The starting design is an antibody Fv set against a ribbon-helix-helix domain-containing protein, with residues numbered sequentially along each chain. Everything said here about structures and binding comes from computational prediction rather than measurement.

Target: MCYMYASTDPSRYECTTRSVRLQGCVTSVRLENEFWEILEQIASGQQLSTAQFISQLHGEVFASRGEVPNLASLLRVACAVYQQNTMQDATPQRSVSMG

Starting design: VH: QVQLPESGPRLVKPSETLSLTCSVSGESISNRNNWWTWIRQHPGKGLEWIGNIYYTGNTYYSPSLKTRLTISIDTSKNQFYLRLNSATAADTAVYYCARTRGGDDPDGNFYSVMDVWGQGTTVTVSS VL: DIVMTQSPLSLPVTPGEPASISCRSSQSVLIGEGINFLDWYLQKPGQSPQLLIYLAKVRYSGVPDRFSGSGSGTYFTLKISRVEAEDVGVYYCMQTIKNPYTFGQGTKVEIK

Predicted complex (target, then binder):
Amino acid sequence: MCYMYASTDPSRYECTTRSVRLQGCVTSVRLENEFWEILEQIASGQQLSTAQFISQLHGEVFASRGEVPNLASLLRVACAVYQQNTMQDATPQRSVSMG
Amino acid sequence: QVQLPESGPRLVKPSETLSLTCSVSGESISNRNNWWTWIRQHPGKGLEWIGNIYYTGNTYYSPSLKTRLTISIDTSKNQFYLRLNSATAADTAVYYCARTRGGDDPDGNFYSVMDVWGQGTTVTVSS
Amino acid sequence: DIVMTQSPLSLPVTPGEPASISCRSSQSVLIGEGINFLDWYLQKPGQSPQLLIYLAKVRYSGVPDRFSGSGSGTYFTLKISRVEAEDVGVYYCMQTIKNPYTFGQGTKVEIK
Repeated sequence: MCYMYASTDPSRYECTTRSVRLQGCVTSVRLENEFWEILEQIASGQQLSTAQFISQLHGEVFASRGEVPNLASLLRVACAVYQQNTMQDATPQRSVSMG
Repeated sequence: QVQLPESGPRLVKPSETLSLTCSVSGESISNRNNWWTWIRQHPGKGLEWIGNIYYTGNTYYSPSLKTRLTISIDTSKNQFYLRLNSATAADTAVYYCARTRGGDDPDGNFYSVMDVWGQGTTVTVSS
Repeated sequence: DIVMTQSPLSLPVTPGEPASISCRSSQSVLIGEGINFLDWYLQKPGQSPQLLIYLAKVRYSGVPDRFSGSGSGTYFTLKISRVEAEDVGVYYCMQTIKNPYTFGQGTKVEIK
């Protein structure tokens, strides 16, 4: 049994639903609280609100690919990429395109 | 102290193009939290949202006007513009520009509001 | 399009008395758990509109606390606890949940 992962505070993987505007219409997004915290860090670093960052990322992916079939998946992966880049401050980093 | 004066011709002939300018003063038009909005008010009727533009050039238009409508922005002049082709008498209105400011409240709830309005300019479409 | 219907369309008031304006939307403006994309504006005589209330119930900065908003889903109310002479004008509700964003017809509040 891996006690490190099993001892994770439940509040980190409990979900919160927040509203965002996508393509001119308001919708809701449900994510684990850990990902909301990371998204807030990403948005703050770009001087955006969290909702505006999500709307902008969705718009950029939609413009390049014509669709965003799973926004929650895109957001979780964006968080993972952000954390990987942050952890690599002391090492060379290959380019990662992220909106 | 943010101000949004509208300017442009007050009289437009039918079938011609209605063109207006909104000059933004007191802040940069390139603010990442703002959308720049046109609204109009018809005589004896209420308010109608026309559309908005982000500083990067992205636009959203009211579907009823979309085929005749162009909203554009010039960040170097701190201005954004309304162009409505093929004007008719139904386009006679007071036109307002507005700042639509977005953000999160302390509880994480998204908001998006028109918190600053221009003084309005009357446009008449008539022979 | 979401149709916003206000009642009454004309509201004569006596200063010092309460006033109430309703707004009904043809579709729900509610998202998530209690977030309603419904705003209230006041247009005083000869002026451009000004924001009073957003997200159904939040007073904008500088708006007196005699103004309050309530409601959820498809039915909303703006209340003025004690009307003052400066409160005359046309009140509009507005939804911003779906393009095109739409206003109610307006409620004209005037001193009788």

The light chain covers the target's strands. Light Ile31 lies along target Val26 to Ser28, light Phe37 meets Ser19 and Val26, and light Ile97 pairs backbones with Val26. Light Thr96 and Tyr101 hydrogen-bond to target Arg21. Heavy Phe110 rests against target Ser19, Arg21 and Ala51, heavy Tyr60 against Gln23 and Gly24, and heavy Arg32 against Leu48. Each trial mutates the parent, meaning the best design so far.

Trial 1, light Y101L, is a predicted gain and becomes the parent. The CDR-L3 tyrosine hydrogen-bonds to target Arg21 and the Gly24 backbone, whereas leucine only grazes Arg21. New hydrogen bonds appear elsewhere, from light Asn99 to Arg21 and from heavy Asn109 and Phe110 to the target's Ser19 backbone. The smaller side chain may let the neighbouring loops settle against the strand.

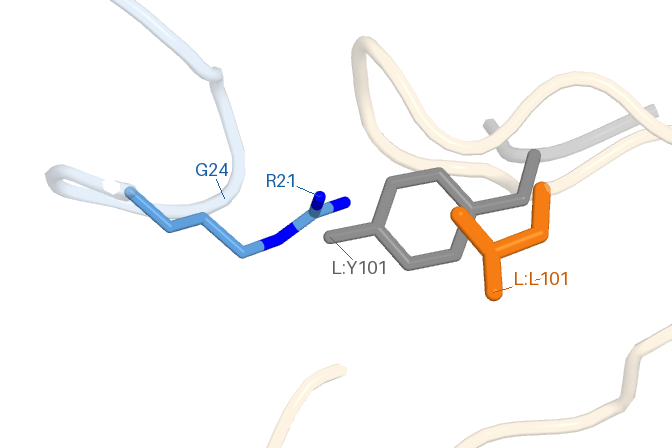
Light Y101L beside target Arg21 and Gly24, with the old side chain gray, the new one orange and target residues blue. Each close-up shows one of several predicted models, with close polar atoms joined by dashes; only those that persist from model to model count as bonds in the text.

Trial 2 combines heavy Y60K with light N99S, and predicted affinity decreases sharply. In the parent, heavy Tyr60 leans on target Gln23, while light Asn99 bonds to Arg21 and pairs backbones with Gly24. The variant cannot be placed reliably. Serine may fall short of Arg21, or lysine may be unwelcome near that positive charge.

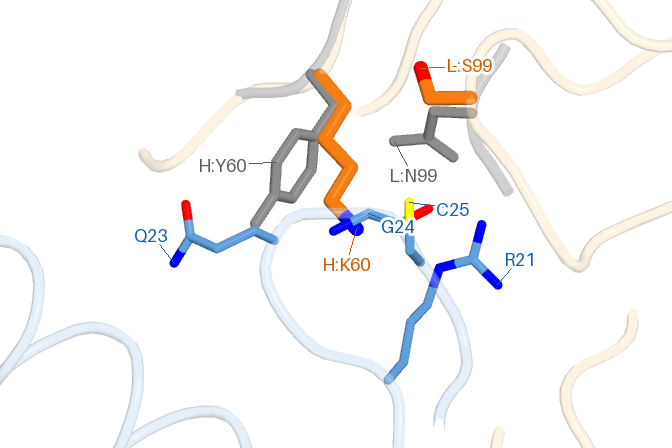
Heavy Y60K/light N99S laid onto the parent's pose, near target Arg21, Gln23, Gly24 and Cys25.

In trial 3, heavy Y54D/light F37L brings a large predicted loss. Heavy Tyr54 in CDR-H2 hydrogen-bonds to target Gln56, and light Phe37 in CDR-L1 covers Ser19 and Val26. Both aromatic rings go at once and no dependable pose remains, so their contributions cannot be separated.

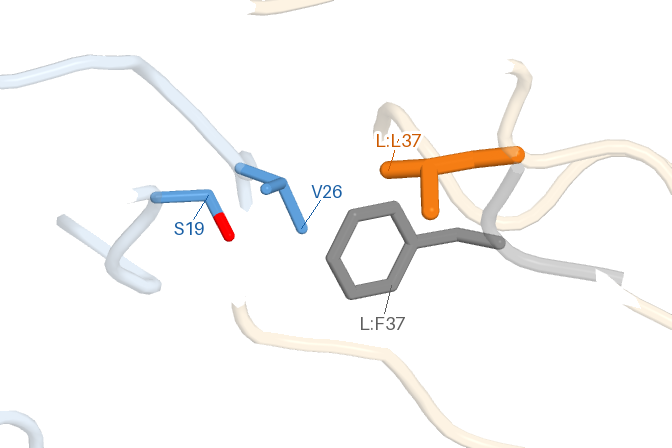
Light F37L with target Ser19 and Val26.

Heavy D107L, in trial 4, is predicted to be neutral, and the parent stays. Aspartate and leucine alike only brush target Arg18, though light Ile97 loses its packing with Val26. This CDR-H3 position seems too peripheral for its charge to matter much.

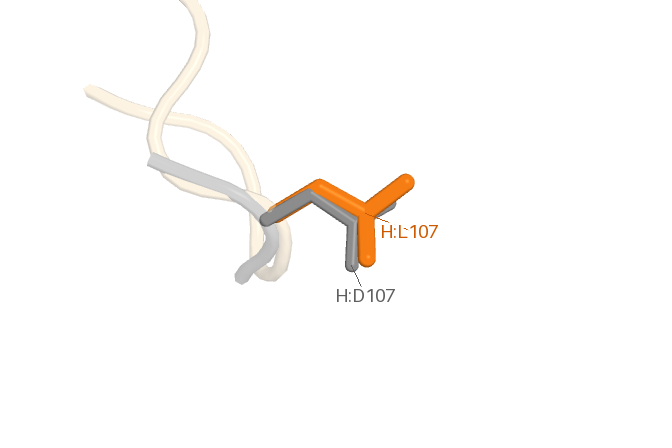
Heavy D107L, with no target residue close enough to be drawn.

Trial 5, heavy G103V/F110Q with light F37L, is expected to reduce affinity greatly. Heavy Gly103 sits just at the edge of target Ser49, while heavy Phe110 contacts Arg21, Val26 and Ala51. The variant's placement is uncertain. Polar glutamine is plausibly a poor substitute for that ring, but valine also restricts the loop, and light Phe37 is missing again.

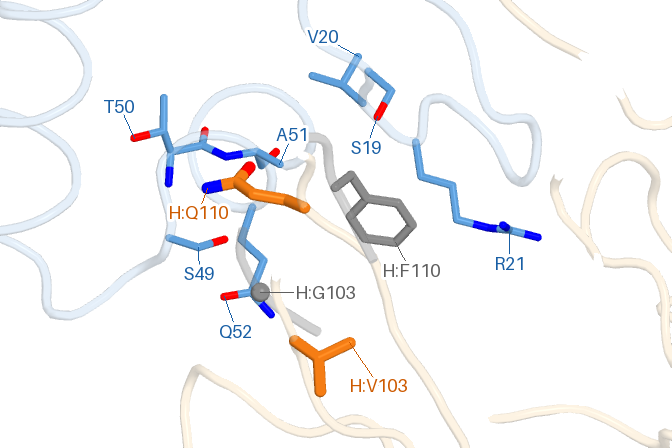
Heavy F110Q/G103V laid onto the parent's pose, among target Ser19 to Arg21 and Ser49 to Gln52.

With heavy N34A/Y54R/Y60W in trial 6, the modelled interaction gets much weaker. The original residues respectively skim target Gln52, bond to Gln56 and rest on Gln23. No trustworthy pose shows what their replacements do, so the contacts leave the cause open.

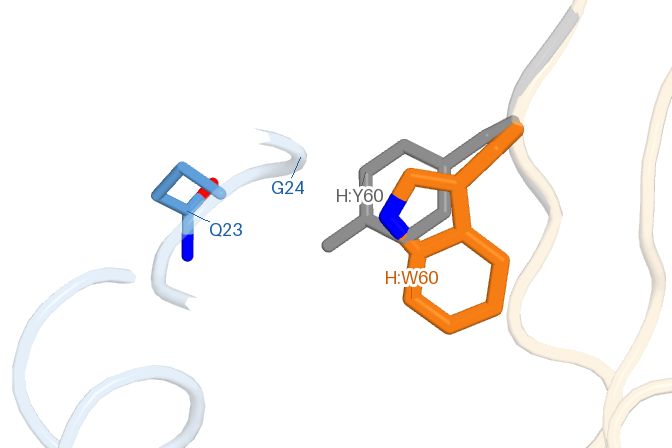
Heavy Y60W laid onto the parent's pose, beside target Gln23 and Gly24.

Trial 7, heavy Y60R/D104E, is predicted to be strongly deleterious. Besides Tyr60's contact with target Gln23, it puts at stake the hydrogen bonds from heavy Asp104 to the backbone of Thr50 and Ala51, where a helix begins. Aspartate suits such a site and the longer glutamate may overshoot, but the pose is unresolved and Arg60 could equally be responsible.

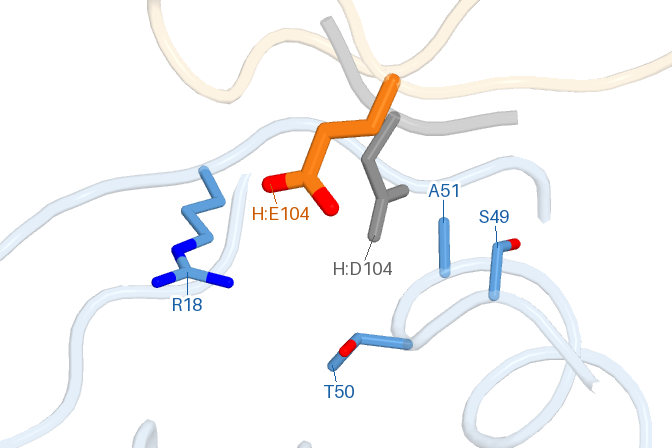
Heavy D104E laid onto the parent's pose, near target Arg18, Ser49, Thr50 and Ala51.

Light I31V/I97E/N99Q gives a large predicted loss in trial 8. Both isoleucines contact target Val26, and light Asn99 holds Arg21 and Gly24. The variant finds no convincing fit. Shrinking one hydrophobic side chain and charging another probably suits Val26 poorly, although the longer glutamine may contribute.

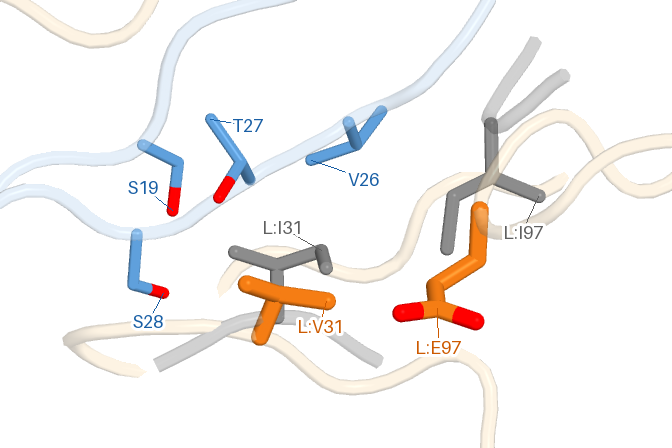
Light I31V/I97E with target Ser19, Val26, Thr27 and Ser28.

Trial 9 makes light L101W alone, and predicted affinity falls steeply. Leucine makes only marginal contact with target Arg21, and with tryptophan the complex cannot be modelled with confidence. Since leucine also outperforms tyrosine, space here appears too limited for large rings.

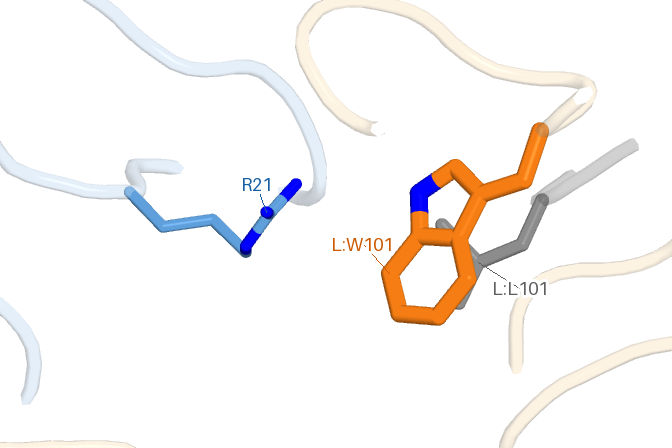
Light L101W beside target Arg21.

In trial 10, heavy Y60N/light F37S is expected to reduce affinity markedly. Small polar residues replace the rings lying against target Gln23 and against Ser19 and Val26, and no reliable pose emerges. Every variant so far lacking light Phe37 has fared badly, though always with other mutations present.

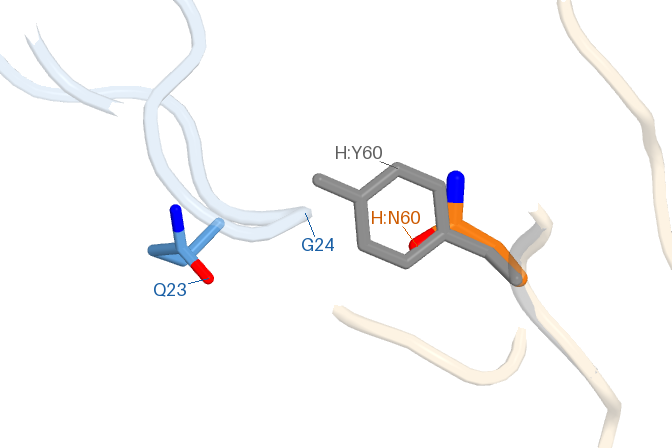
Heavy Y60N laid onto the parent's pose, near target Gln23 and Gly24.

Trial 11, light I35K/I97L, is predicted to be beneficial, and both mutations are carried forward. Light Ile35 is in slight contact with target Ser19, while lysine has no consistent partner. Light Leu97 keeps the backbone pairing with Val26 but loses the packing, and light Ile31 lets go of Thr27 and Ser28. Meanwhile heavy Asp104 settles against target Ser49 and Thr50, and heavy Asn109 adds a hydrogen bond to Ser19. The benefit may be indirect, and neither mutation can claim it alone.

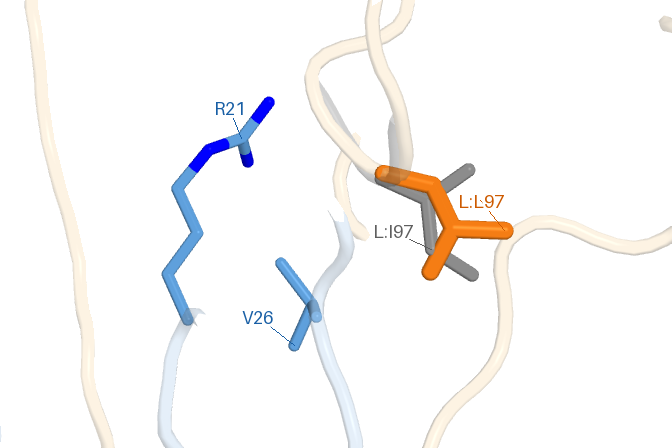
Light I97L with target Arg21 and Val26.

For light L97W, in trial 12, the modelled interaction gets far weaker. Leucine's backbone pairs with target Val26, whereas the tryptophan variant has no well-defined pose. The bulky indole probably cannot fit where the two backbones must approach closely.

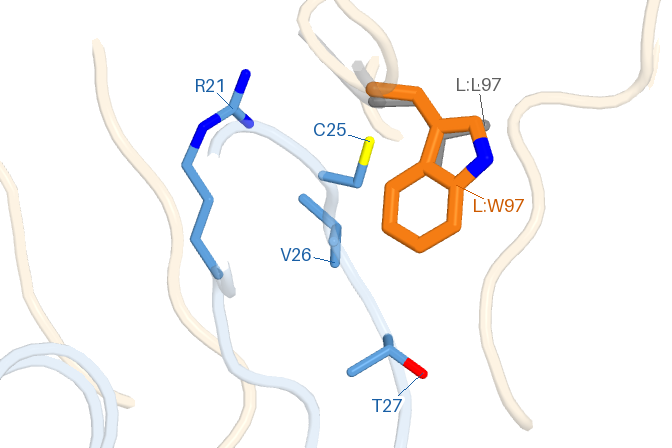
Light L97W laid onto the parent's pose, among target Arg21, Cys25, Val26 and Thr27.

Trial 13, light K98R, leaves predicted affinity about the same and is not kept. Both side chains lie against target Cys25, and light Leu97 picks up contact with Val26. Either long, basic residue seems to serve.

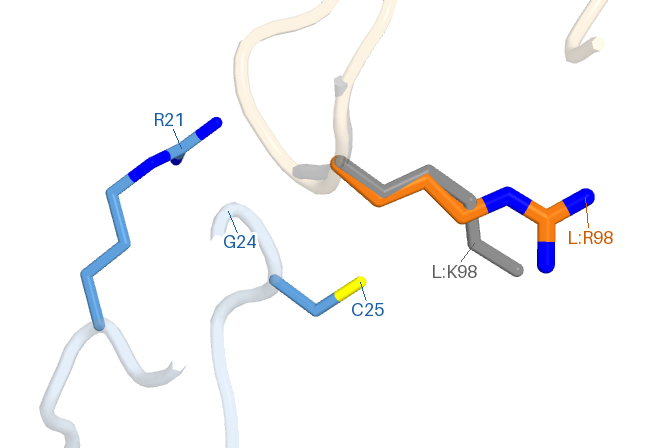
Light K98R near target Arg21, Gly24 and Cys25.

Trial 14, heavy Y60N/N109Y with light N99D, is expected to enhance affinity and supplies the new parent. Light Asp99 turns the hydrogen bond with target Arg21 into a salt bridge while keeping the backbone pairing with Gly24. Heavy Tyr109 trades hydrogen bonds to Ser19 for packing along Thr17 to Ser19, and heavy Asn60 leaves Gln23 and Gly24. The pose shifts: heavy Arg32 and Tyr54 gain contacts with target Gln47, Ser49 and Gln52, while heavy Asp104 releases Ser49 and Thr50.

The charge pairing is an attractive explanation, but it is not isolated. Asn60 is tolerated here, which casts suspicion on light F37S in trial 10, albeit in a different background.

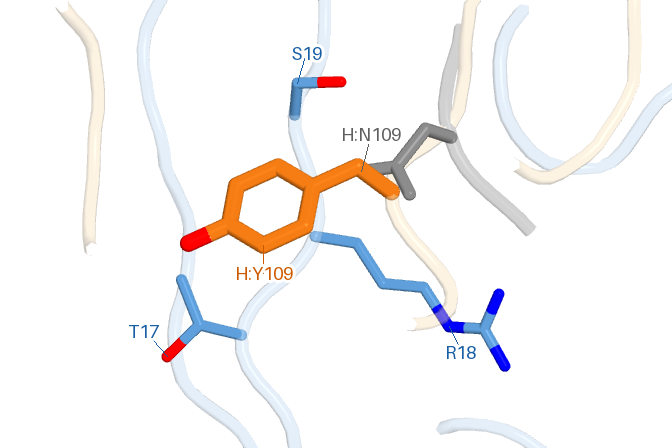
Heavy N109Y along target Thr17, Arg18 and Ser19.

In trial 15, heavy G108Y with light T96N/L97I increases predicted affinity, and all are retained. Light Asn96 keeps the backbone hydrogen bond to target Arg21 and adds one through its side chain. Light 97 returns to isoleucine with the same Val26 contacts that leucine has in the parent. Heavy Tyr108 gives up glycine's backbone bond to target Arg18 and has no steady contact. Heavy Asp104 loses a salt bridge to Arg18 and heavy Tyr109 leaves Ser19, while heavy Phe110 now reaches Trp36. The firmer hold on Arg21 and wider ring contact may outweigh those losses.

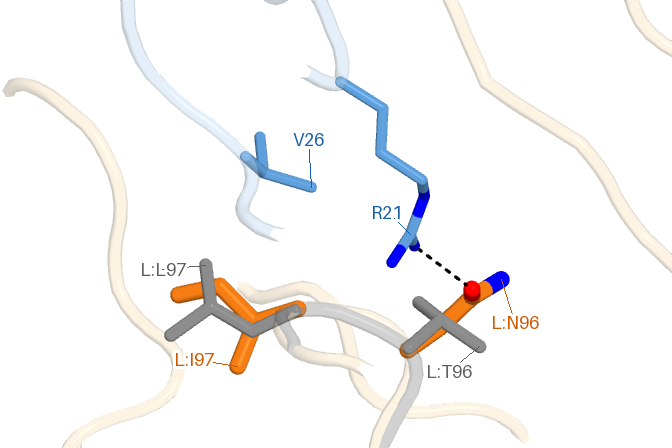
Light L97I/T96N with target Arg21 and Val26.

Trial 16, heavy F110V/light D99K, produces a large predicted loss. Heavy Phe110 spans target Arg18 to Val20, Trp36, Thr50 and Ala51, but valine reaches only Ser19 and Val20. Light Lys99 forfeits the Arg21 salt bridge and Gly24 backbone pairing, lying along Gln23 to Cys25 instead. Heavy Ser112 picks up Arg21, but other heavy-chain contacts with Ser44, Ser49 and Gln52 disappear. Both lost bulk and reversed charge could be costly.

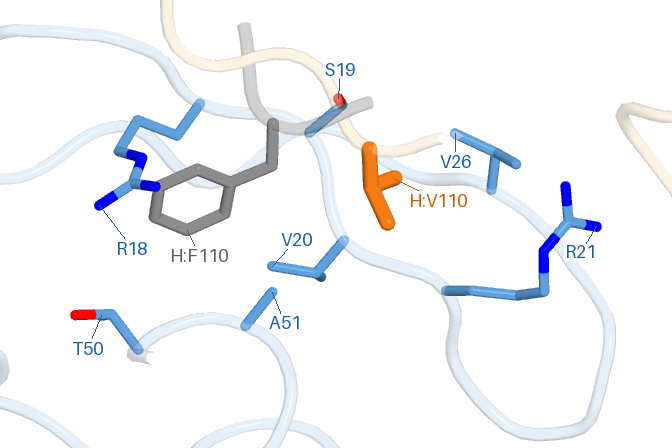
Heavy F110V among target Arg18 to Arg21, Val26, Thr50 and Ala51.

Heavy R32S/Y54F/F110I, in trial 17, is predicted to be highly deleterious. Ser32 swaps arginine's salt bridge to target Glu40 and its contacts with Ser44, Gln47 and Leu48 for a backbone bond to Gln52. Phe54 still meets Leu48 and Gln52 but lacks the hydroxyl that bonds to the Ser49 backbone. Ile110 touches only Ala51, again suggesting that a smaller side chain cannot fill this site, though the blame may be shared.

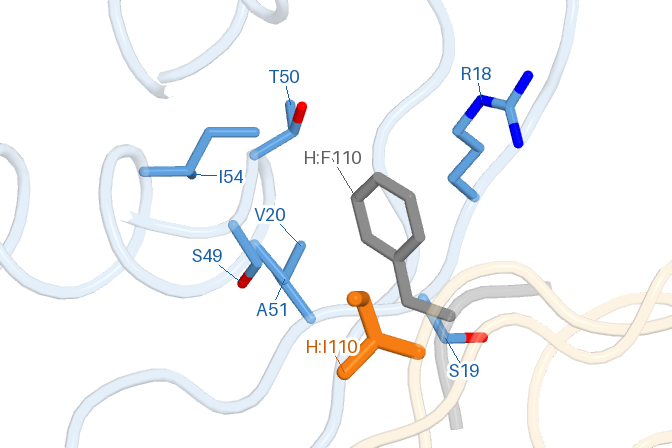
Heavy F110I near target Arg18 to Val20, Ser49 to Ala51 and Ile54.

The best design is that of trial 15, with a confidently modelled interface and a large predicted gain over the start. It carries heavy Y60N/G108Y/N109Y and light I35K/T96N/N99D/Y101L.

Final design: VH: QVQLPESGPRLVKPSETLSLTCSVSGESISNRNNWWTWIRQHPGKGLEWIGNIYYTGNTNYSPSLKTRLTISIDTSKNQFYLRLNSATAADTAVYYCARTRGGDDPDYYFYSVMDVWGQGTTVTVSS VL: DIVMTQSPLSLPVTPGEPASISCRSSQSVLIGEGKNFLDWYLQKPGQSPQLLIYLAKVRYSGVPDRFSGSGSGTYFTLKISRVEAEDVGVYYCMQNIKDPLTFGQGTKVEIK

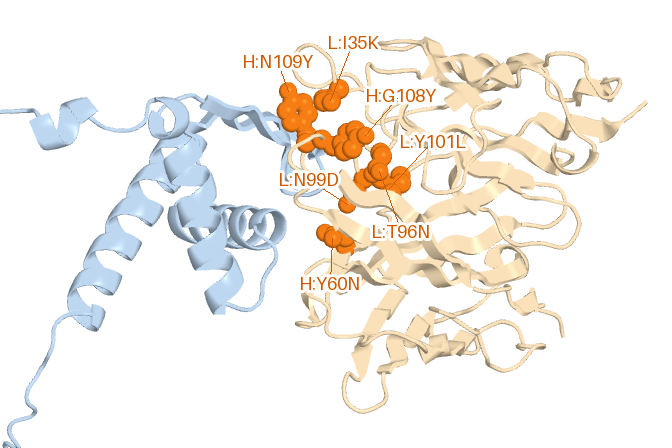
The whole final complex, with the target pale blue, the binder pale orange and side chains that differ from the start as orange spheres.

The predictions favor a binder that grips both the strands and the helices of this target. Target Arg21 is best served by an acidic residue at light 99 and a hydrogen-bonding amide at light 96, with a compact leucine at light 101. Target Gly24 and Val26 offer backbone pairing to CDR-L3, and Val26 suits hydrophobic cover from light Ile31, Phe37 and an isoleucine or leucine at 97. In the heavy chain, a ring at 110 bridges the target's strand to Trp36 and Ala51, Arg32 complements Glu40, and Tyr54 supplies both packing at Leu48 and a hydroxyl for Ser49. Most of these preferences are inferred from combined mutations.

The clearest thing to avoid is tryptophan at light 97 or 101. Smaller residues at heavy 110 or light 37, and lysine at light 99, also accompany large predicted losses. Heavy 107 and light 98 tolerate the changes tried, and heavy Asp104 remains near target Glu40, a like-charge pairing whose cost is untested.